Side-chain chemistry of a minibinder against a histidine phosphatase family protein

The site on this Patescibacteria histidine phosphatase family protein poses a problem of mixed chemistry: a binder has to cover aromatic and aliphatic side chains while accommodating the charged and polar groups beside them.

Target sequence: MTTIYICRHGAYENPQKVFHGRLPGFPLSQIGKTQARKLSLALKSKPIAAIYSSPLTRAYQTAEIIARPHKLKITQDDRLMDVSTPLQGKPLTLIFKIEGNFYQEKYIKKGGERLGQVFTRIKETVDDILQKHAGFEVVVVTHGDLIMSFKSMLLDGKLPKYYPYVSDYVAQGVGYKLVFNGHKFSHLSPIFS

Starting binder, 63 residues: MKKKLTKEQKKKNKEVAKEAIEILRKRPKKPLAKFMLDAFANSEQDKPVEKILKEEIDKKFKK

Structure prediction before any mutation:
């Protein structure tokens, strides 16, 4: 059995109220640091063999806080980055007007990712982890739509059109314990009960 | 002691929240309201604006 703790980064500073996307900056806020410390406490006693993170500052800083008790280096993986979209840097009010649906064809035509591509890269990352760390426990720190697309495929076998409409969207500083038998998904549970 | 938001940052936060309320008035959807509230729940500096937005959402979605 291989275990993956897949976590969403903590809350972050956004004084300009723009859509962060893959832009540099957006460090953890004090709220975000507190969330990351709660994750760290929940994972402190687990025999973590490796920690993978998105290179984006908010995710990497969350992973640093989780890593401290384990004395592990963090493996950065670009496949764990947030959705690539031409909407990054746009005002949050524009994102509200489109109800968070940056998967529309007009944005895809400008180079934005499809949700299926987001799933594909988190699936590839997870498969590599399952191969490399078979029988161990691993932490992955990433972004909401990566976690949600992977969860949707594991539980529902399909992807929705987009996500930011659902009450069960993974909260910042929260995550899931995923258990696999080889590459076969076994079960999912929240990291916090 | 930490410095409070600058006058310009406070004005920006207020303008963004006001526009969010107008968007929600035209599209009164609870998931959209939650998405907006979450956008103002990231930092201690968001709290005054989060309070205003929550009050308007509660009025709109009474029960």
């Amino acid at each position: 059995m291989t275990t993956i703790y897949i976590c969403r980064h903590g809350a972050y500073e956004n004084p300009q109220k723009v859509f962060h996307g893959r832009l540099p900056g957006f460090p953890l806020s004090q709220i975000g640091k507190t969330q990351a410390r709660k994750l760290s406490l929940a994972l402190k006693s687990k025999p973590i063999a490796a920690i993978y993170s998105s290179p984006l500052t908010r995710a990497y800083q969350t992973a640093e806080i989780i890593a401290r008790p384990h004395k592990l280096k963090i493996t950065q993986d670009d496949r764990l980055m947030d959705v690539s979209t031409p909407l990054q840097g746009k005002p949050l009010t524009l994102i509200f007007k489109i109800e968070g649906n940056f998967y529309q064809e007009k944005y895809i035509k400008k180079g934005g990712e499809r949700l299926g591509q987001v799933f594909t890269r988190i699936k590839e990352t997870v498969d590599d982890i399952l191969q490399k760390h078979a029988g161990f426990e691993v932490v992955v720190v990433t972004h909401g739509d990566l976690i949600m697309s992977f969860k949707s495929m594991l539980l529902d076998g399909k992807l929705p059109k987009y996500y930011p409409y659902v009450s069960d969207y993974v909260a910042q500083g929260v995550g899931y314990k995923l258990v696999f038998n080889g590459h076969k998904f076994s079960h999912l549970s929240p990291i916090f009960s | 002691m930490k410095k409070k938001l600058t006058k310009e940052q406070k004005k920006k936060n207020k303008e963004v929240a006001k526009e969010a309320i107008e968007i929600l008035r035209k599209r009164p959807k609870k998931p959209l309201a939650k998405f907006m509230l979450d956008a103002f729940a990231n930092s201690e500096q968001d709290k005054p604006v989060e309070k205003i937005l929550k009050e308007e959402i509660d009025k709109k979605f009474k029960k």

Initially, the binder's first two helices surround target F96, flanked by salt bridges to target K97 and E99. The binder loop after helix 2 meets target A11, Y12, E13, S29 and Q172. All structures and binding outcomes here are computational predictions, and none has been measured. Each candidate adds binder mutations to the running best, at first the starting design, and is compared with it.

The first candidate is I23V+S43R. In helix 1, I23 rests against target T93, F96 and K97, while loop residue S43 hydrogen-bonds to target E13. The pair underperforms by a wide margin in silico. No reliable pose emerges; valine may underfill the contact, or arginine may crowd the loop.

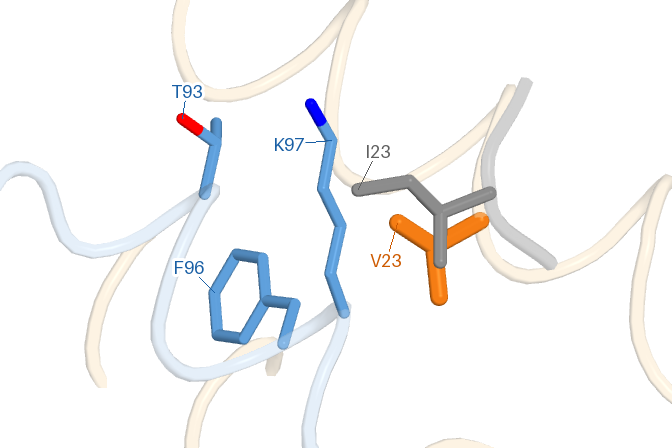
I23V overlaid on the earlier pose near target T93, F96 and K97, with the old side chain gray, the new one orange and target residues blue. Here and below, any dashes link polar atoms that lie close in one sampled model; some don't hold up in repeat predictions, and the text doesn't count them.

P31I+N42K replaces a helix 2 proline touching target Y165 and a loop asparagine that lies against target A11 and Y12 and hydrogen-bonds to S29 and Q172. In silico it greatly underperforms. The binder cannot be placed with confidence, perhaps because lysine cannot reproduce an amide's hydrogen bonding, although losing the proline could also matter.

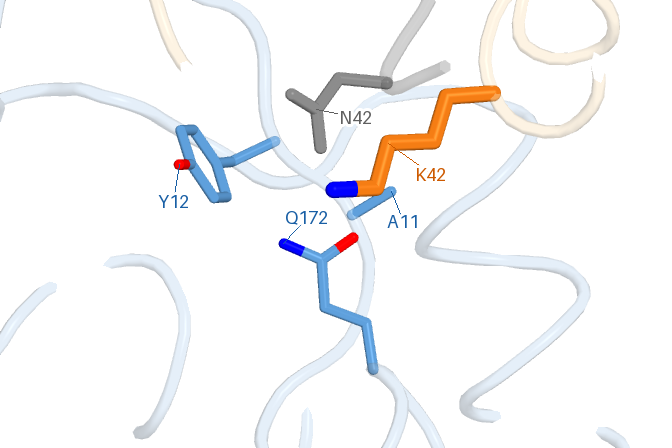
N42K overlaid on the earlier pose near target A11, Y12 and Q172.

Next comes R27H+L32M+Q45E. Loop residue R27 bonds to the target's K97 backbone and pairs with E99, L32 in helix 2 touches target F96 and E99, and Q45 in helix 3 grazes target E13. This candidate underperforms badly in silico. Methionine keeps leucine's partners and E45 makes no lasting contact, but histidine only brushes target E99, making the lost arginine interactions a likely cause.

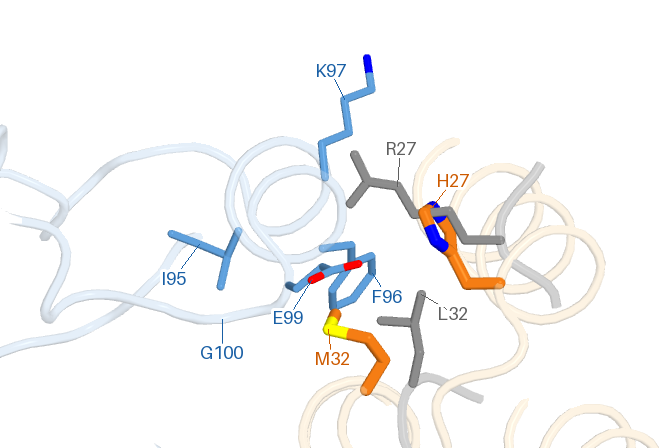
L32M and R27H beside target F96, K97 and E99.

L32Q+D46E alters the leucine on target F96 and E99 and the helix 3 aspartate paired with target K17. The result is marked underperformance in silico. E46 keeps the salt bridge, but Q32 leaves target F96 for P164 and the Y163 backbone. The pose shifts, gaining contacts around target P15 and K17 while breaking the bridges to K97 and E99, which suggests that a nonpolar residue 32 helps seat the binder.

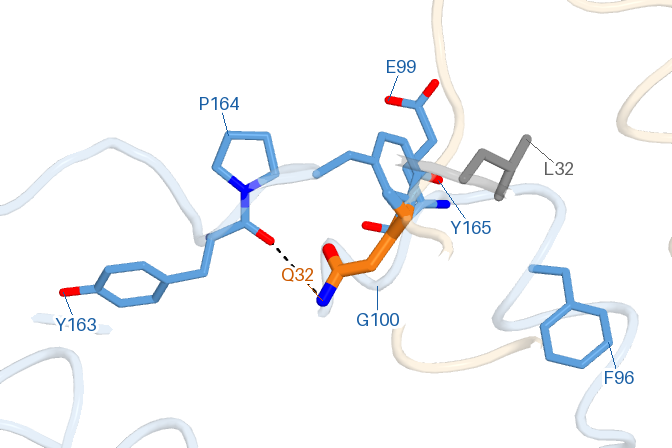
L32Q among target F96, E99, Y163 and P164.

In A41W+N42Y, the loop exchanges an alanine that skims target I31 and the asparagine beside target A11, Y12 and Q172. It falls far short, underperforming in silico. No dependable complex is predicted, and adjacent aromatic rings may be too bulky here.

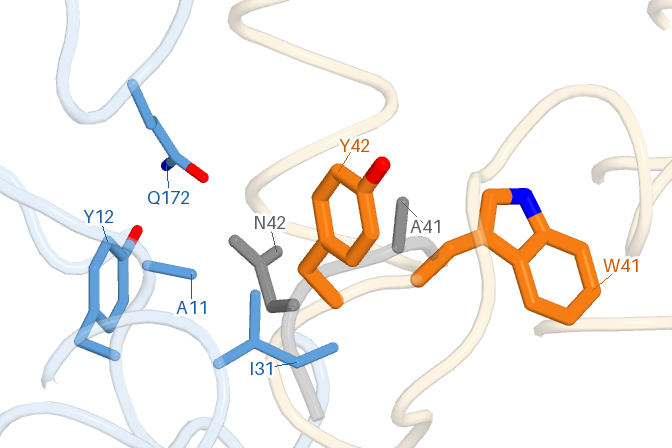
N42Y and A41W near target A11, Y12, I31 and Q172.

R27P+A39D changes the arginine that holds target K97 and E99 and a helix 2 alanine lying on target F96. These mutations underperform severely in silico. The pose is uncertain. Proline cannot make arginine's bonds, and a short carboxylate may sit poorly against the aromatic ring.

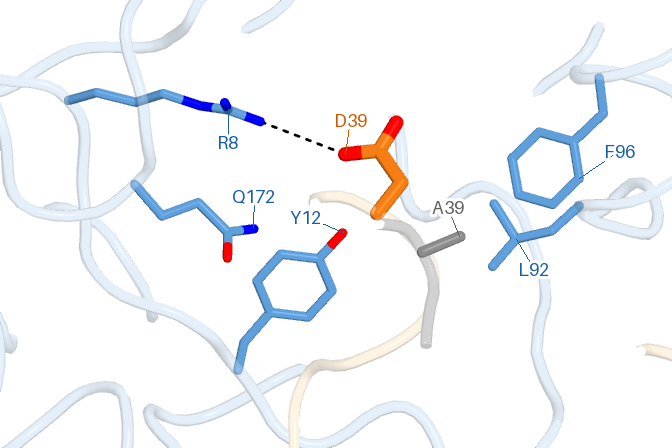
A39D near target Y12, L92 and F96.

V16Q+S43H involves a helix 1 valine against target K17 and the serine bonded to target E13. In silico, the candidate substantially underperforms. Histidine retains the hydrogen bond, Q16 moves to target T93, and binder L5 reaches target P15. Binder F35 and N42 lose target G100 and A11, respectively, so the larger side chains may disturb the fit nearby.

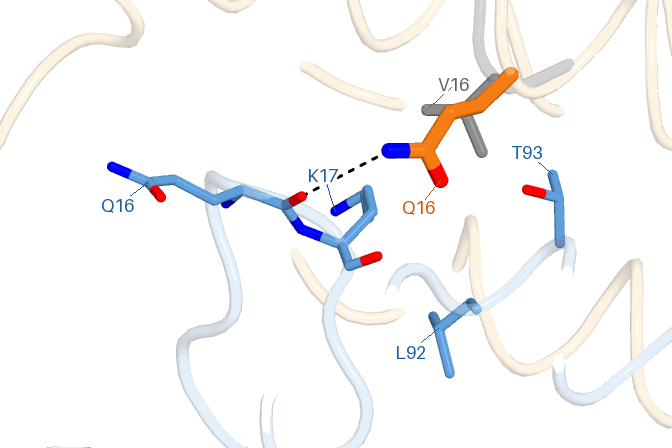
V16Q near target Q16, K17, L92 and T93.

N42Q+K47R lengthens the amide beside target A11, Y12, S29 and Q172 and replaces a helix 3 lysine with no stable target contact. It outperforms in silico and becomes the running best. Q42 preserves asparagine's contacts and adds a hydrogen bond to the target Y12 backbone, while binder F35 gains target Y165 and binder E44 gains target I31. R47 remains unengaged, so glutamine's extra reach is the likelier explanation, though it is not tested alone.

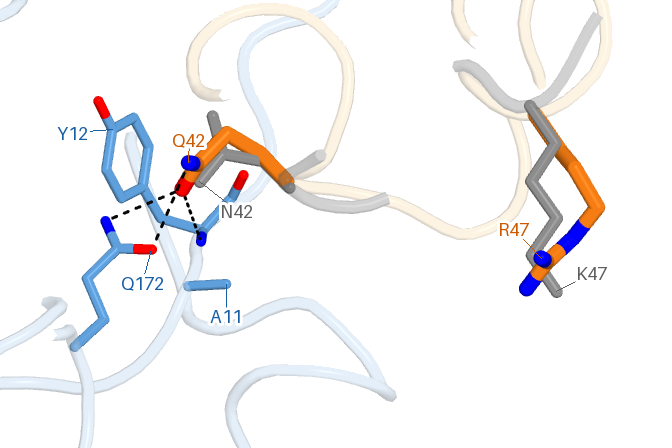
N42Q and K47R, with target A11, Y12 and Q172.

On this new background, E19F+F35Y changes a helix 1 glutamate that touches target T93 and pairs with K97, and a helix 2 phenylalanine against target I95, F96, G100 and Y165. The combination underperforms heavily in silico. It yields no trustworthy pose, possibly because F19 cannot form the salt bridge.

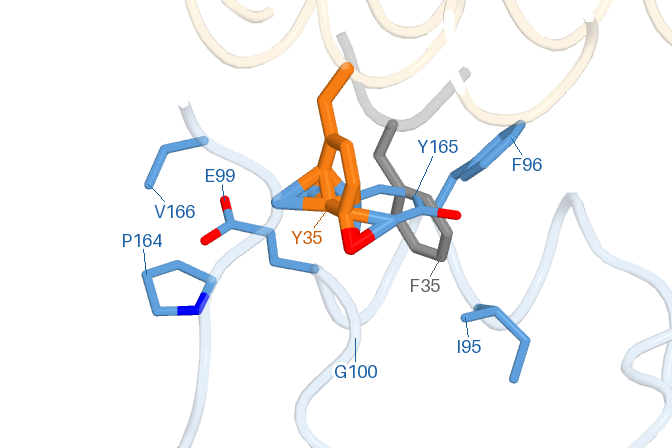
F35Y among target I95, F96, G100 and Y165.

N13F+M36Q replaces N13, on target K17 in helix 1, and M36, on target F96 in helix 2. Underperformance in silico is large. F13 finds no consistent partner, while Q36 still meets target F96 but is probably too polar to cover it well. Binder E19 gains a hydrogen bond to target T93, but binder L32 and S43 lose their links to target E99 and E13.

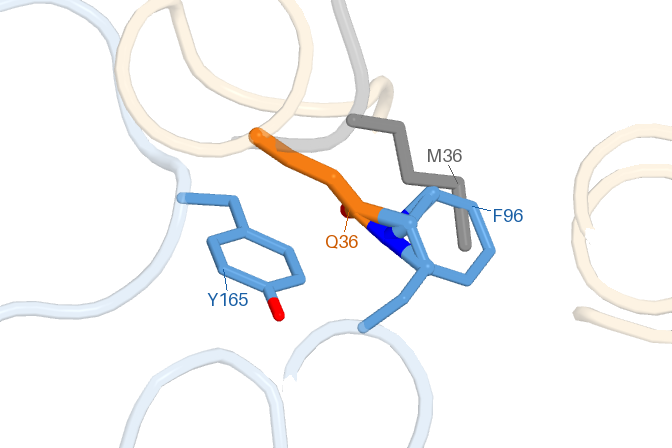
M36Q near target F96 and Y165, with the old binder overlaid on the new pose.

F35W+E44Y enlarges the ring between target I95, F96, G100 and Y165 and replaces the helix 3 glutamate on target I31. Against the running best, it strongly underperforms in silico. The placement is unresolved, and either large ring might be causing crowding.

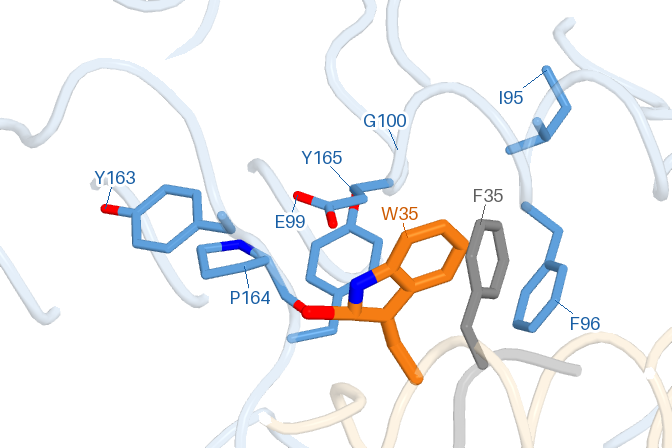
F35W among target I95, F96, G100 and Y165.

V16I+F35Y extends the valine on target K17 and again adds a hydroxyl to the ring beside target F96. It performs about equally in silico, leaving the running best in place. I16 keeps target K17 and adds T93, whereas Y35 retains only target I95 and F96. Tyrosine is thus tolerated in this pairing, which casts suspicion on E19F in the earlier one, unless I16 compensates.

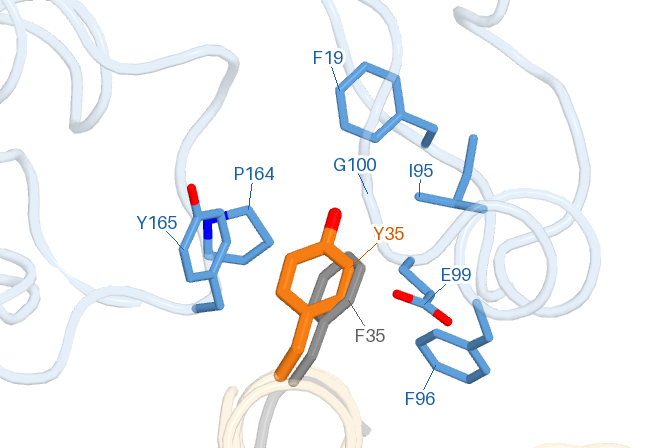
F35Y near target I95, F96, G100 and Y165.

E19H+F35H+S43R alters the binder's bridge to target K97, its ring on target F96 and its serine near target E13. In silico the three together underperform by far. No convincing pose is found. Lost charge at 19, added polarity at 35 and bulk at 43 are all plausible causes.

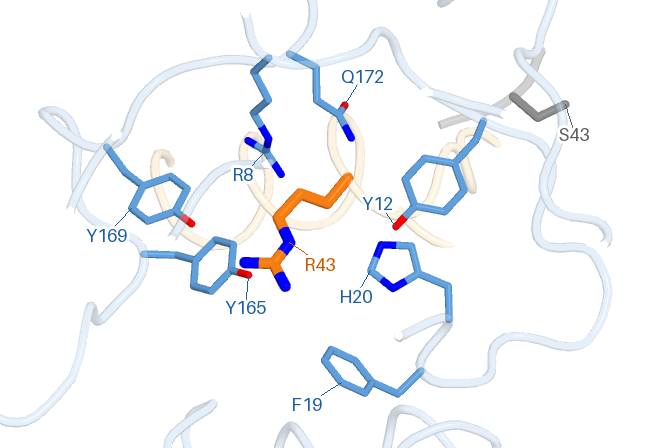
S43R overlaid on the earlier pose near target R8, Y12, Y165 and Q172.

N13T+F35L changes the asparagine on target K17 and the phenylalanine contacting target I95, F96, G100 and Y165. This pair outperforms in silico and is carried forward. T13 stays on target K17, and L35 lies against target F96, E99 and Y165. Binder K12 now reaches target Q16, and binder D38 reaches target Y165. A smaller nonpolar residue may let helix 2 settle more snugly, but threonine could share the credit.

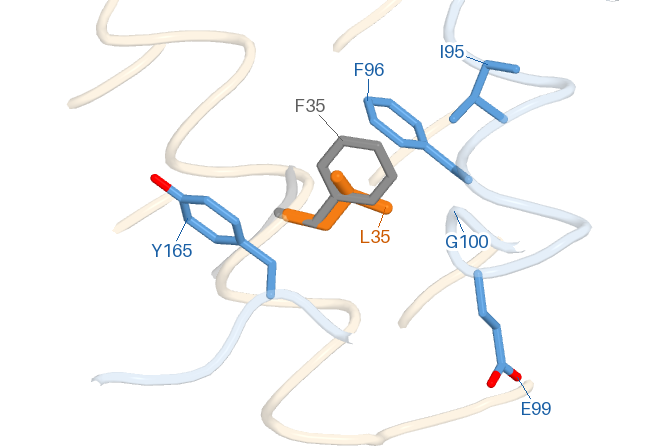
L35, from F35L, beside target F96, E99 and Y165.

K3R+M36I+Q45L combines a change to the methionine on target F96 with changes at an N-terminal lysine and a helix 3 glutamine, neither in regular contact with the target. The candidate outperforms in silico, becoming the running best. I36 stays on target F96, L45 gains target P15, R3 remains free, and binder K12 loses its packing on target Q16. The new nonpolar contact and a less flexible side chain at 36 may each contribute.

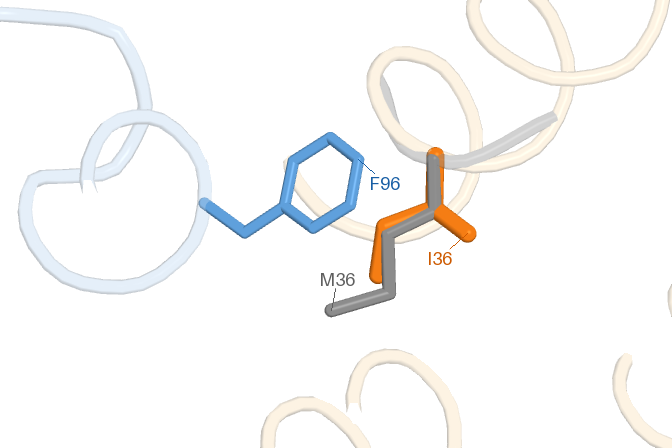
M36I beside target F96.

E19D+A41I shortens the glutamate that meets target T93 and K97 and enlarges the alanine at the edge of target A11 and I31. It underperforms considerably in silico. No pose is assigned with confidence. Aspartate keeps the charge but may lack the reach, and branched isoleucine may strain the loop.

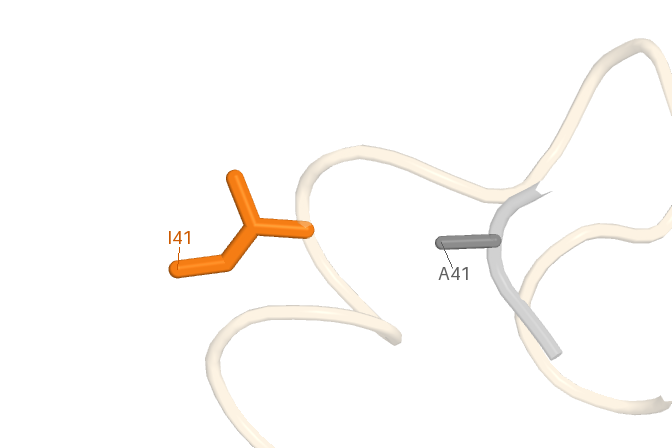
A41I overlaid on the earlier pose, with no target residue close enough to draw.

K12N+I21L+A39E changes a helix 1 lysine grazing target P15 and Q16, a helix 1 isoleucine without a regular target partner, and the alanine on target F96. Performance in silico is essentially unchanged, and the running best stands. N12 bonds to the target Q16 backbone, L21 stays unengaged, and E39 touches target L92 and F96 while bonding to Y12, a reach aspartate may lack. These gains may be offset as binder T13 leaves target K17 and binder D38 loses its bond to target Y165.

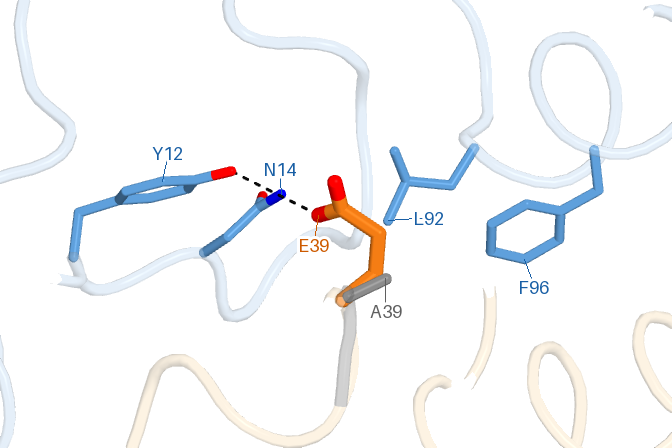
A39E among target Y12, L92 and F96.

E19I+A20M+S43R replaces the glutamate paired with target K97, a helix 1 alanine on target F96, and the serine now lightly touching target Y12, E13, S29 and I31. In silico, this set underperforms sharply. Without a credible pose, the removed salt bridge cannot be separated from possible crowding by methionine or arginine.

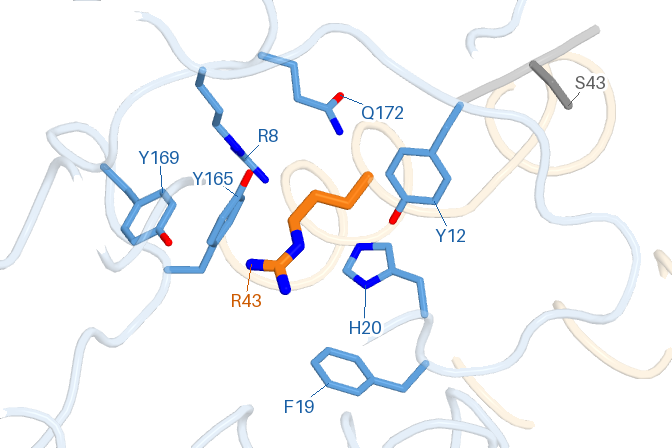
S43R overlaid on the earlier pose near target R8, Y12, Y165 and Q172.

The overall best design carries K3R+N13T+F35L+M36I+N42Q+Q45L+K47R. It far outperforms the starting design in silico, with a confidently predicted interface.

Final sequence: MKRKLTKEQKKKTKEVAKEAIEILRKRPKKPLAKLILDAFAQSELDRPVEKILKEEIDKKFKK

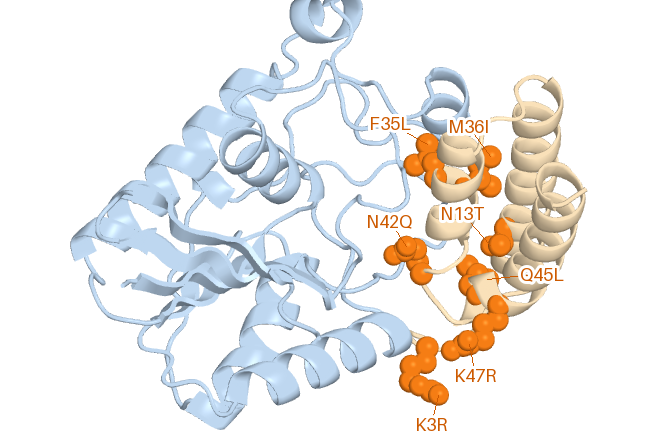
The final complex, with the target pale blue, the binder pale orange and side chains that differ from the start as orange spheres.

For this target, the predictions favor a nonpolar enclosure around F96, built from binder A20, I23, L32, L35, I36, A39 and F40. Leucine at 35 and isoleucine at 36 appear in improved designs, while tyrosine at 35 and glutamate at 39 can be tolerated. Around that core, they favor binder E19 pairing with target K97, binder R27 and K29 with target E99, and binder D46 with target K17. Binder Q42 supplies an amide long enough to reach the target Y12 backbone, binder D38 bonds to target Y165, and binder L45 covers target P15.

The predictions disfavor candidates that replace binder E19 or R27, put glutamine at 32 or 36, place lysine or tyrosine at 42, or add bulk at 41 or 43. Because every mutation is tested alongside others, these preferences are inferences from combinations.